Nanobody changes against a Spiruromorpha Glyco_hydro_18 protein

The target is a Glyco_hydro_18 domain-containing protein from Spiruromorpha.

Target sequence: MAYDLHGHWETNVDLHSKLHPTKGETTNIGTSNTAYAANYWANKGVPKRKIIIGISTYGRGWTLADPKKNAIGSAALSKSSPSTIFPDGGKAAYLEICKYLKEGGRETVEKDGIGAVLIKGKQWFGYDNEKTIKSKMEWLKREGFGGAFIWSLDSDDFTGKSCGKGQYPLTSAVWKELTNNKKSSNFLV

Starting nanobody: QVQLQESGGGLVQAGGSLRLSCAASGSTFGIDAMGWYRQAPGKEREFVAGILLGVLTSYADSVKGRFTISRDNDTVYLQMNSLKPEDTAVYYCAANRLFFMLGLDLIDYWGQGTQVTVSS

Computed backbone of the complex, before any changes:
């Protein structure tokens, strides 16, 4: 499981699909990240080429206690407000996140592309965008994992009408990175 | 269970064009991705172009603007324009059912290959 590592069941906001621990993370939550989860199976003897990394097209979110205290680890009151696609709350599809950004939300890409954060008033979402997917795919290739799958296509902007980036922008980012003949910078030979 | 048959290779002068075809037969339901790889003598097999879900296309940088991939049912086409001697290779059709696979050994189906030779 490379996502759903953090969510509204916790009292502090964090990225549910973050690639590596947040810099300076000193708690036991330093093992709740995609790299640790994937390497757990490799350490159990599963060949890395048979490990397929799941990529989520939805964010998990919270309602912040204080909208001015919105760094990773900040206190939350509850799960994020219901969305059209996720009426129980605590999630939003990528196409909905694109709508929130147009409605005054602010996106921050965390250092080294480990995850993206949307903040809109008290609403806080952790998710993946094209930049963080590129970082994950480069990591995946560098580590020798076998590939990726998307959960799920219907949470991506499958019509291309929400994000202004064409159909399936997240799925396209995964696929283009995995079909790219270029070696990940200077990491392979 | 699935068989891929390439056609359309041959000898062409630099600047010329070729159109490759790959017909899939057998149990083709659920093939989500089809594409082309190529292998020049002494080199590793490399990605050329692919089409996913009938709508998403991807191209290697070396062929962008010159090659166009398309799909009609279980047949994929590669239109190759402005060919260069560097495009000389055996071109292989590839197909996958579900997942984006990085390793060549994880590609579900391969064709037998068709030779493309571009003379200067």
């Amino acid at each position: 499981m490379a996502y759903d590592l953090h969510g509204h069941w916790e009292t502090n906001v964090d990225l549910h699909s973050k690639l590596h621990p947040t810099k300076g993370e000193t708690t036991n939550i330093g093992t709740s990240n995609t790299a640790y989860a994937a390497n757990y199976w490799a350490n159990k003897g599963v060949p890395k080429r048979k490990i397929i990394i799941g990529i989520s097209t939805y964010g998990r979110g919270w309602t912040l206690a204080d909208p001015k205290k919105n760094a990773i680890g900040s206190a939350a009151l509850s799960k994020s407000s219901p969305s059209t696609i996720f009426p129980d709350g605590g999630k939003a599809a990528y196409l909905e996140i694109c709508k929130y950004l147009k409605e005054g939300g602010r996106e921050t890409v965390e250092k080294d592309g480990i995850g993206a954060v949307l903040i809109k008033g008290k609403q806080w979402f952790g998710y993946d965008n094209e930049k963080t997917i590129k970082s994950k795919m480069e990591w995946l290739k560098r580590e020798g994992f076998g590939g990726a799958f998307i959960w799920s296509l219907d949470s991506d902007d499958f019509t291309g009408k929400s994000c202004g980036k064409g159909q399936y922008p997240l799925t396209s980012a995964v696929w283009k990175e995995l079909t790219n003949n270029k070696k990940s910078s200077n990491f392979l030979v | 269970q699935v068989q891929l048959q390439e056609s359309g290779g041959g000898l062409v002068q630099a600047g010329g064009s070729l159109r490759l075809s790959c017909a899939a037969s057998g149990s083709t339901f659920g093939i989500d991705a089809m594409g082309w790889y190529r292998q020049a003598p002494g080199k590793e097999r490399e990605f050329v172009a692919g089409i996913l879900l009938g709508v998403l296309t991807s191209y290697a940088d070396s062929v962008k603007g010159r090659f166009t991939i398309s799909r009609d049912n279980d047949t994929v086409y590669l239109q190759m324009n402005s060919l260069k001697p560097e495009d000389t290779a055996v071109y292989y059709c590839a197909a996958n059912r579900l997942f984006f696979m990085l390793g060549l050994d994880l590609i579900d189906y391969w064709g037998q290959g068709t030779q493309v030779t571009v003379s200067s």

All structures and outcomes here are computed predictions, untested by experiment.

Is the nanobody a worse binder after F100L/L102R/G103N? No, it is predicted to bind far better, and this CDR3 variant becomes the working design. Binder L100 keeps phenylalanine's backbone hydrogen bond to target A148. Binder R102, despite the like charge of nearby target K141, adds hydrogen bonds to the target backbone at L178, N180 and K182, which a leucine side chain cannot make. N103 bonds to the backbones of target R49 and G146, where glycine hardly made contact. The new bonds plausibly help, though no single change can be credited.

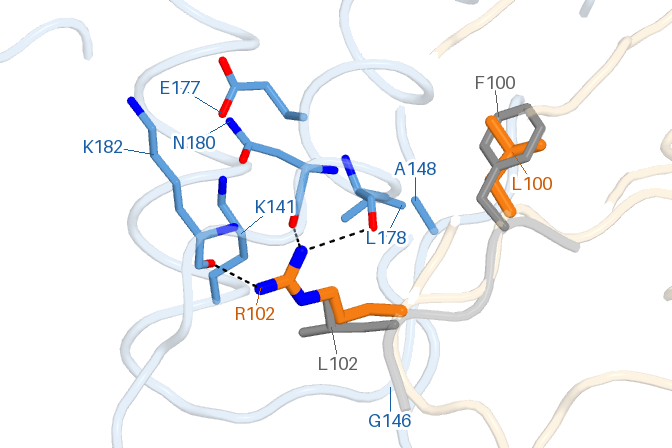
L102R and F100L, with old side chains gray, new ones orange and target residues, including A148 and L178, blue. Throughout, dashed lines are the polar contacts of just the one model drawn; the text goes by what most predictions agree on, which may be fewer bonds.

How does L98F, in CDR3, affect the binder? It probably matches the working design in predicted binding, and is not kept. Leucine only grazes target L153 and phenylalanine finds no lasting partner, so the ring seems to add nothing.

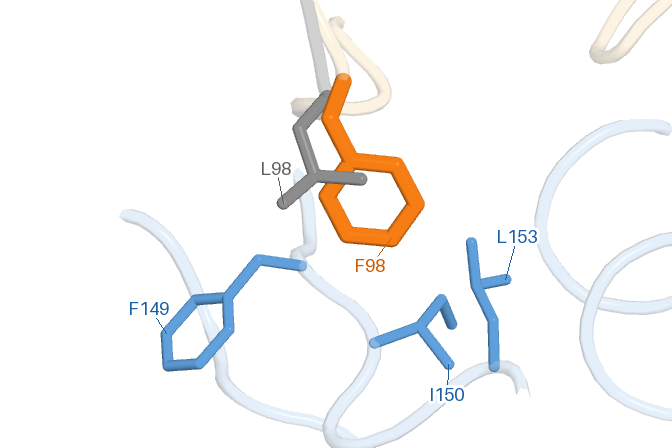
L98F with target F149, I150 and L153.

Does the CDR3 variant F99V/M101P/L106I gain or lose affinity? It gains predicted affinity, and all three changes carry forward. Binder position 99 moves from target F149 to I52, while position 101 gives up I52 and makes little contact. Binder I106 also reaches target I52, retaining G146. Two branched hydrophobic side chains may cover I52 better than methionine did, and proline may stiffen the loop.

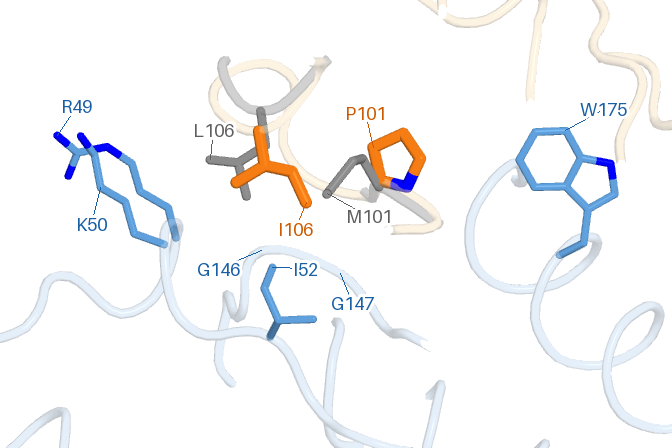
L106I and M101P with target I52, G146 and G147.

Does S58E/P101A/N103D raise binding? It doesn't; it lowers predicted binding sharply. In CDR2, glutamate reaches target K176 but loses serine's hydrogen bond to target T179. Binder A101 remains peripheral and lacks proline's rigidity, while D103 keeps its backbone bond to target G146 but fits less closely against it. Any of these could contribute.

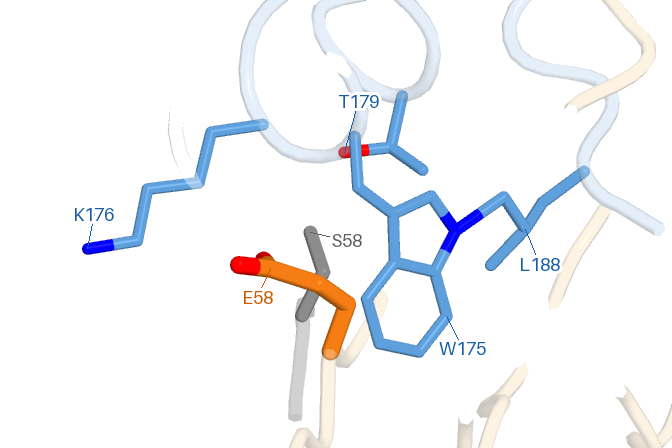
S58E with target W175, K176 and T179.

What is the binding outcome of L53F/L56M/R102H? A large predicted reduction. In CDR2, F53 loses leucine's contact with target Y168, and M56 loses target T171. Histidine at binder 102 still bonds to target G146 and L178 but no longer to N180 or K182, perhaps because it lacks arginine's reach.

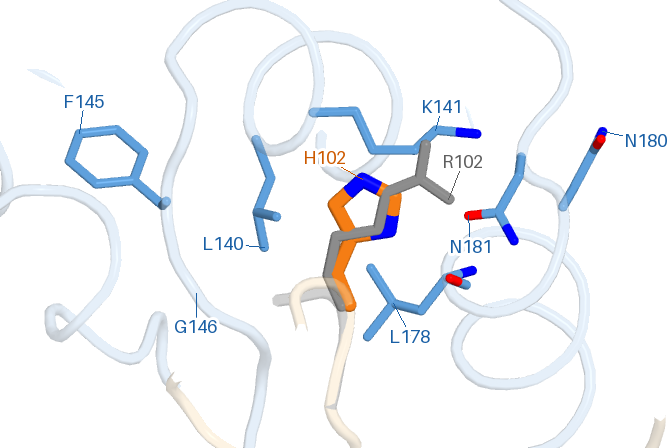
R102H with target K141, L178 and N180.

Is binding worse after G50F? Yes, it is predicted to be far worse. This CDR2 glycine scarcely meets target W175, whereas phenylalanine lies against it. However, binder L56 loses its backbone hydrogen bond to W175, and framework F47 and D61 lose polar links to target N181 and K182. The added bulk probably unsettles the surrounding fit.

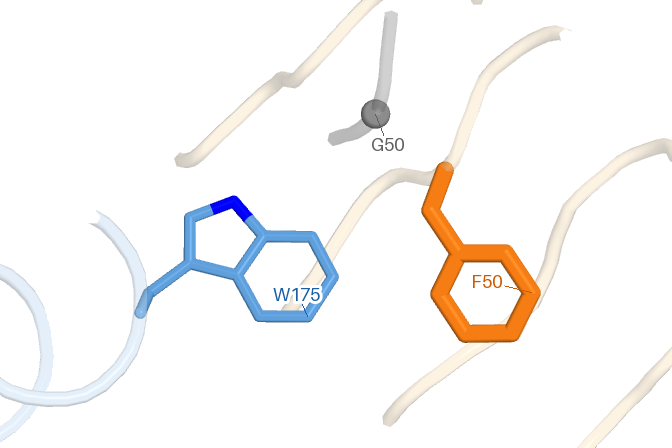
G50F with target W175.

How does L52V compare with the working design? Its predicted binding is about equal, and leucine stays. Both side chains rest against target W175 from CDR2, suggesting that a smaller hydrophobic residue is enough here.

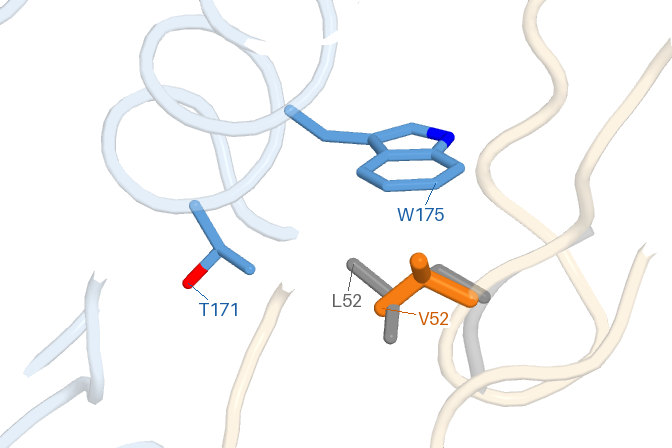
L52V with target T171 and W175.

Does L56I/L100I/R102S gain or lose affinity? It loses affinity in the prediction. Both isoleucines add contact with target W175, but serine forfeits arginine's hydrogen bonds to target L178, N180 and K182, along with contact at L140 and K141. Binder N103 also lets go of target G146. These losses seem to outweigh the added hydrophobic contact.

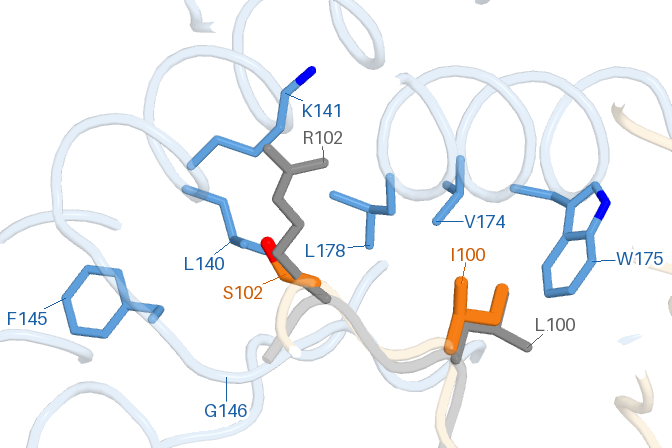
R102S and L100I with target K141, W175 and L178.

Does L53N raise binding? No, predicted binding falls. Leucine sits against target L153 and Y168, and asparagine exchanges that packing for a hydrogen bond to Y168. As this is the only change, the patch appears to prefer a hydrophobic partner.

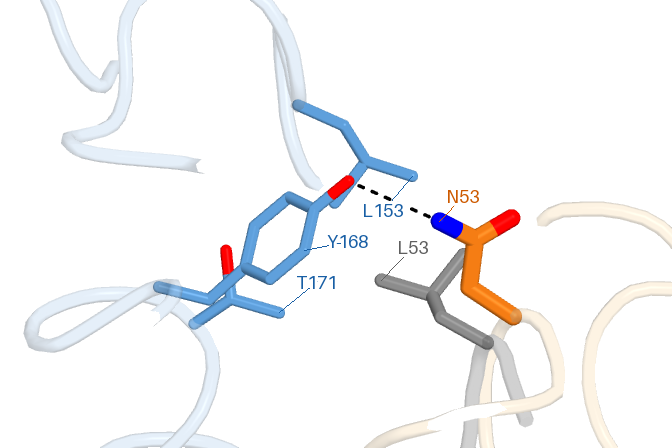
L53N with target L153 and Y168.

What happens to binding with V99L/L100A/R102L? A steep drop is predicted, and the binder shifts position. Binder 99 leaves target I52, and binder 100 leaves target A148, I150 and V174. Binder L102 takes over the backbone bond to A148, and arginine's hydrogen bonds vanish. CDR3 seems to slip out of register without its former side chains.

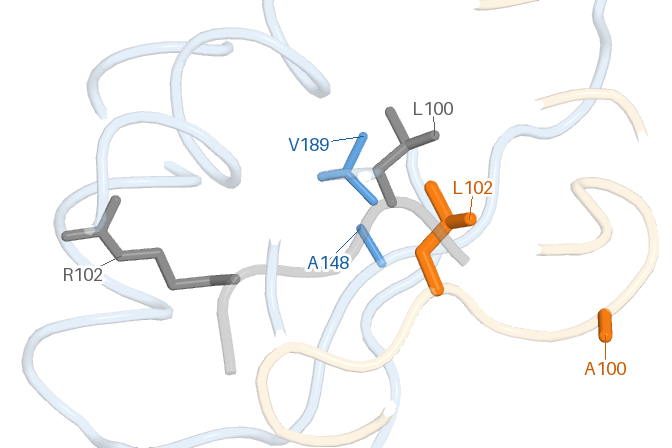
R102L and L100A with target A148 and V189, the old binder overlaid on the new pose.

Is the binder worse after S58G/L98D/L100I? Yes, it is expected to bind worse. Binder D98 gains contact with target F149, and I100 adds target W175 and L178. Glycine at 58, however, removes serine's hydrogen bond to target T179. That loss, or placing a charge against a hydrophobic ring, may explain the decline.

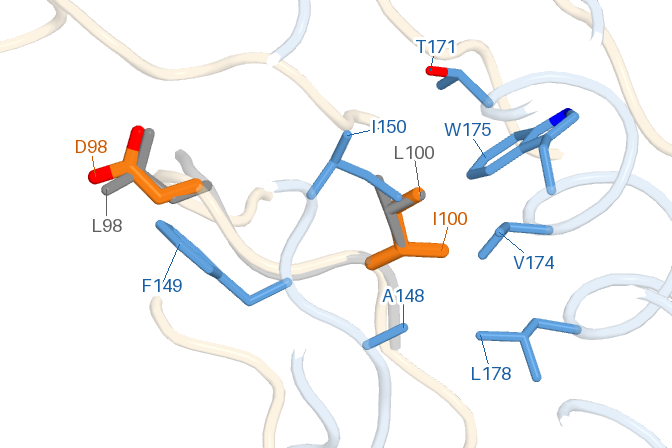
L100I and L98D with target F149, W175 and L178.

How does A33P affect the binder? It is predicted to outperform the working design, and is carried forward. Alanine and proline both meet target W175 from CDR1, while binder S58 and D105 now fit more closely against target T179 and R49, respectively. Proline may steady the loop, but other contacts are lost and the interface offers no clear explanation.

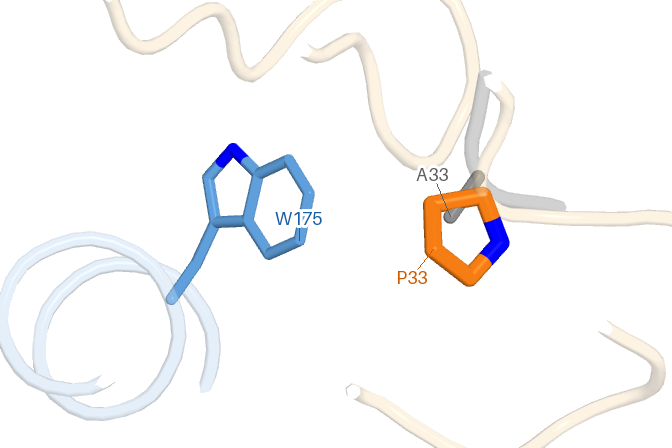
A33P with target W175.

Does G50T/L53I/D105P gain or lose affinity? It loses a great deal of predicted affinity. Binder I53 keeps leucine's partners, but proline in CDR3 removes the salt bridge from D105 to target R49. Threonine at 50 presses against target W175, and binder L56 loses its backbone bond there, as with G50F. Crowding and the lost charge pair are both plausible causes.

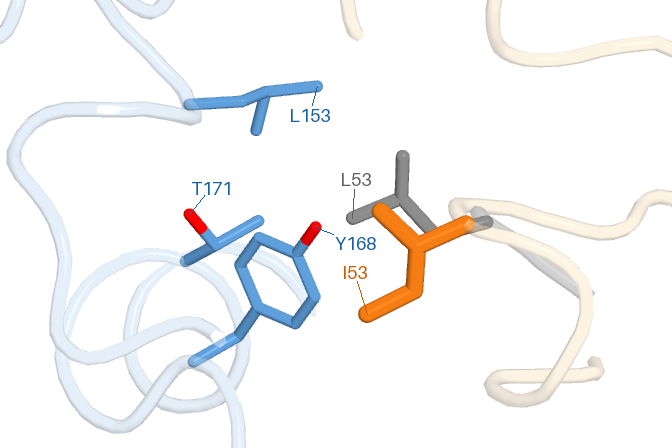
L53I with target L153 and Y168.

Does L100V/N103Q/D105Y raise binding? It doesn't; computed binding is far weaker, and the nanobody sits differently. None of the new residues holds a lasting contact. Gone are the backbone bonds from binder 100 and 103 to target A148 and G146, and the salt bridge to target R49, which together probably hold CDR3 in place.

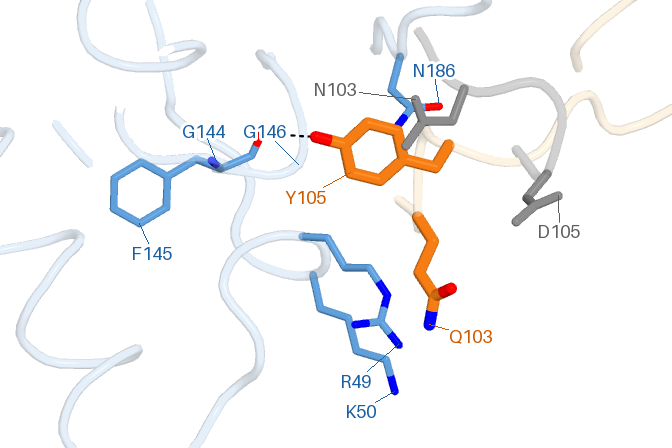
N103Q and D105Y with target R49 and G146, the old binder overlaid on the new pose.

What is the binding outcome of G50E/T57S/V99S? A large predicted reduction. The variant cannot be placed reliably, so its contacts explain nothing. In the working design, G50 and T57 of CDR2 skim target W175 and V99 covers target I52. Glutamate might crowd the tryptophan, and serine might suit I52 poorly.

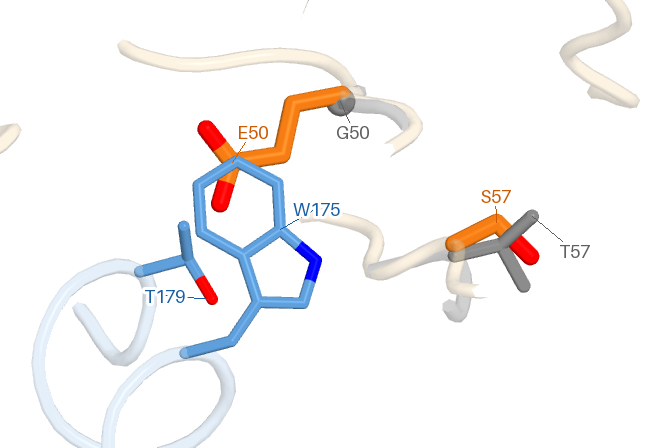
G50E and T57S with target W175 and T179, the variant overlaid on the earlier pose.

Is binding worse after G50N/L56F/R102L? Yes, it is predicted to be much worse, again without a trustworthy bound arrangement. Leucine cannot reproduce arginine's side-chain bonds to target L178 and N180, and larger residues at binder 50 and 56 might crowd the target helix bearing W175. Both ideas rest on the working design's contacts.

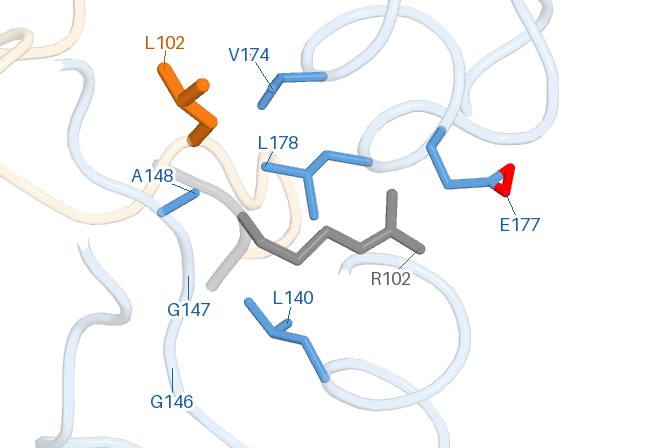
R102L with target L140, G146 and L178.

How does L52M/N103V/I106E compare with the working design? It is predicted to underperform by a wide margin. Binder E106 keeps isoleucine's neighbors and adds a salt bridge to target K50. Yet V103 loses the backbone bond to target G146, M52 moves from target W175 to T171, and binder R102 swings toward target G144 and F145. The new charge pair apparently cannot compensate.

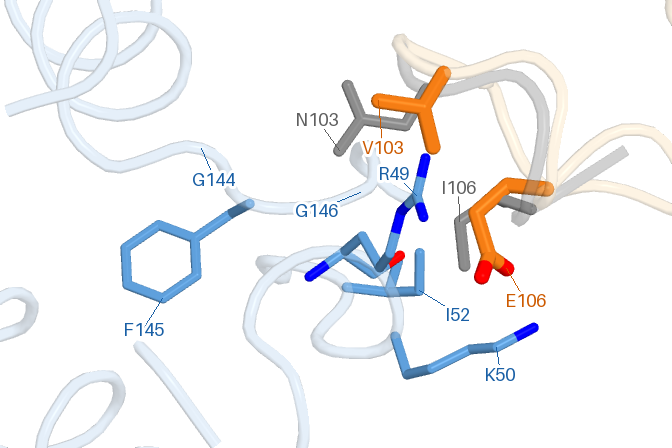
I106E and N103V with target K50, I52 and G146.

Does L52F/T57V/N103L gain or lose affinity? It loses predicted affinity heavily, and the binding arrangement changes. Binder F52 adds target T171 and V57 stays marginal. L103 leaves target R49 and G146 for the site at A148, I150 and V174, where binder L100 had been. A second leucine may compete for that hydrophobic site and misalign the loop.

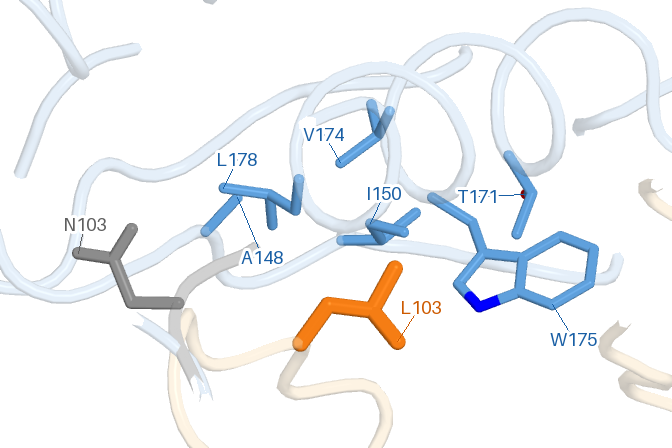
N103L with target A148, I150 and V174, the old binder overlaid on the new pose.

The best design carries A33P/F99V/F100L/M101P/L102R/G103N/L106I. It is predicted to bind far better than the starting nanobody, with a confidently modelled interface.

Final sequence: QVQLQESGGGLVQAGGSLRLSCAASGSTFGIDPMGWYRQAPGKEREFVAGILLGVLTSYADSVKGRFTISRDNDTVYLQMNSLKPEDTAVYYCAANRLVLPRNLDIIDYWGQGTQVTVSS

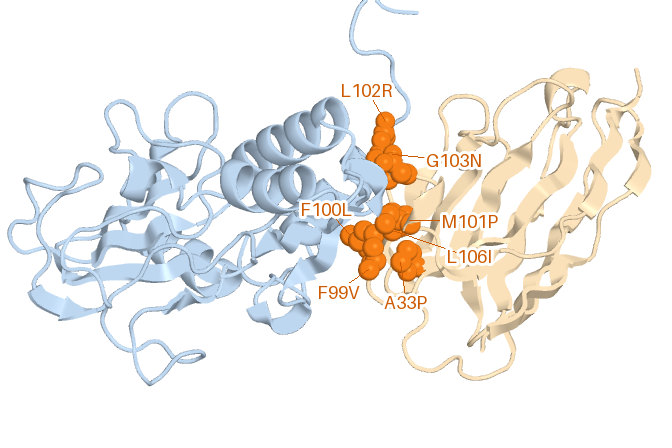
The final complex, with the target pale blue, the binder pale orange and side chains that differ from the start as orange spheres.

The predictions favor a CDR3 whose backbone bonds to target A148 through position 100 and to target G146 through 102 and 103. Its preferred side chains are leucine at 100 against target V174, a long arginine at 102 reaching the backbone of target L178 and N180, asparagine at 103, and aspartate at 105 paired with target R49. Branched hydrophobic residues at 99 and 106 cover target I52, with proline at 101 between them. Most of these preferences come from combined changes, so their individual weights are uncertain.

Around the target's W175 helix, the predictions favor proline at binder 33, leucine or valine at 52, leucine at 56, and serine at 58 bonding to target T179. Leucine at 53 suits target L153 and Y168. They argue against enlarging binder G50, making 53 polar, shortening R102, or gaining hydrophobic contact at the cost of the hydrogen bonds that appear to keep CDR3 in register.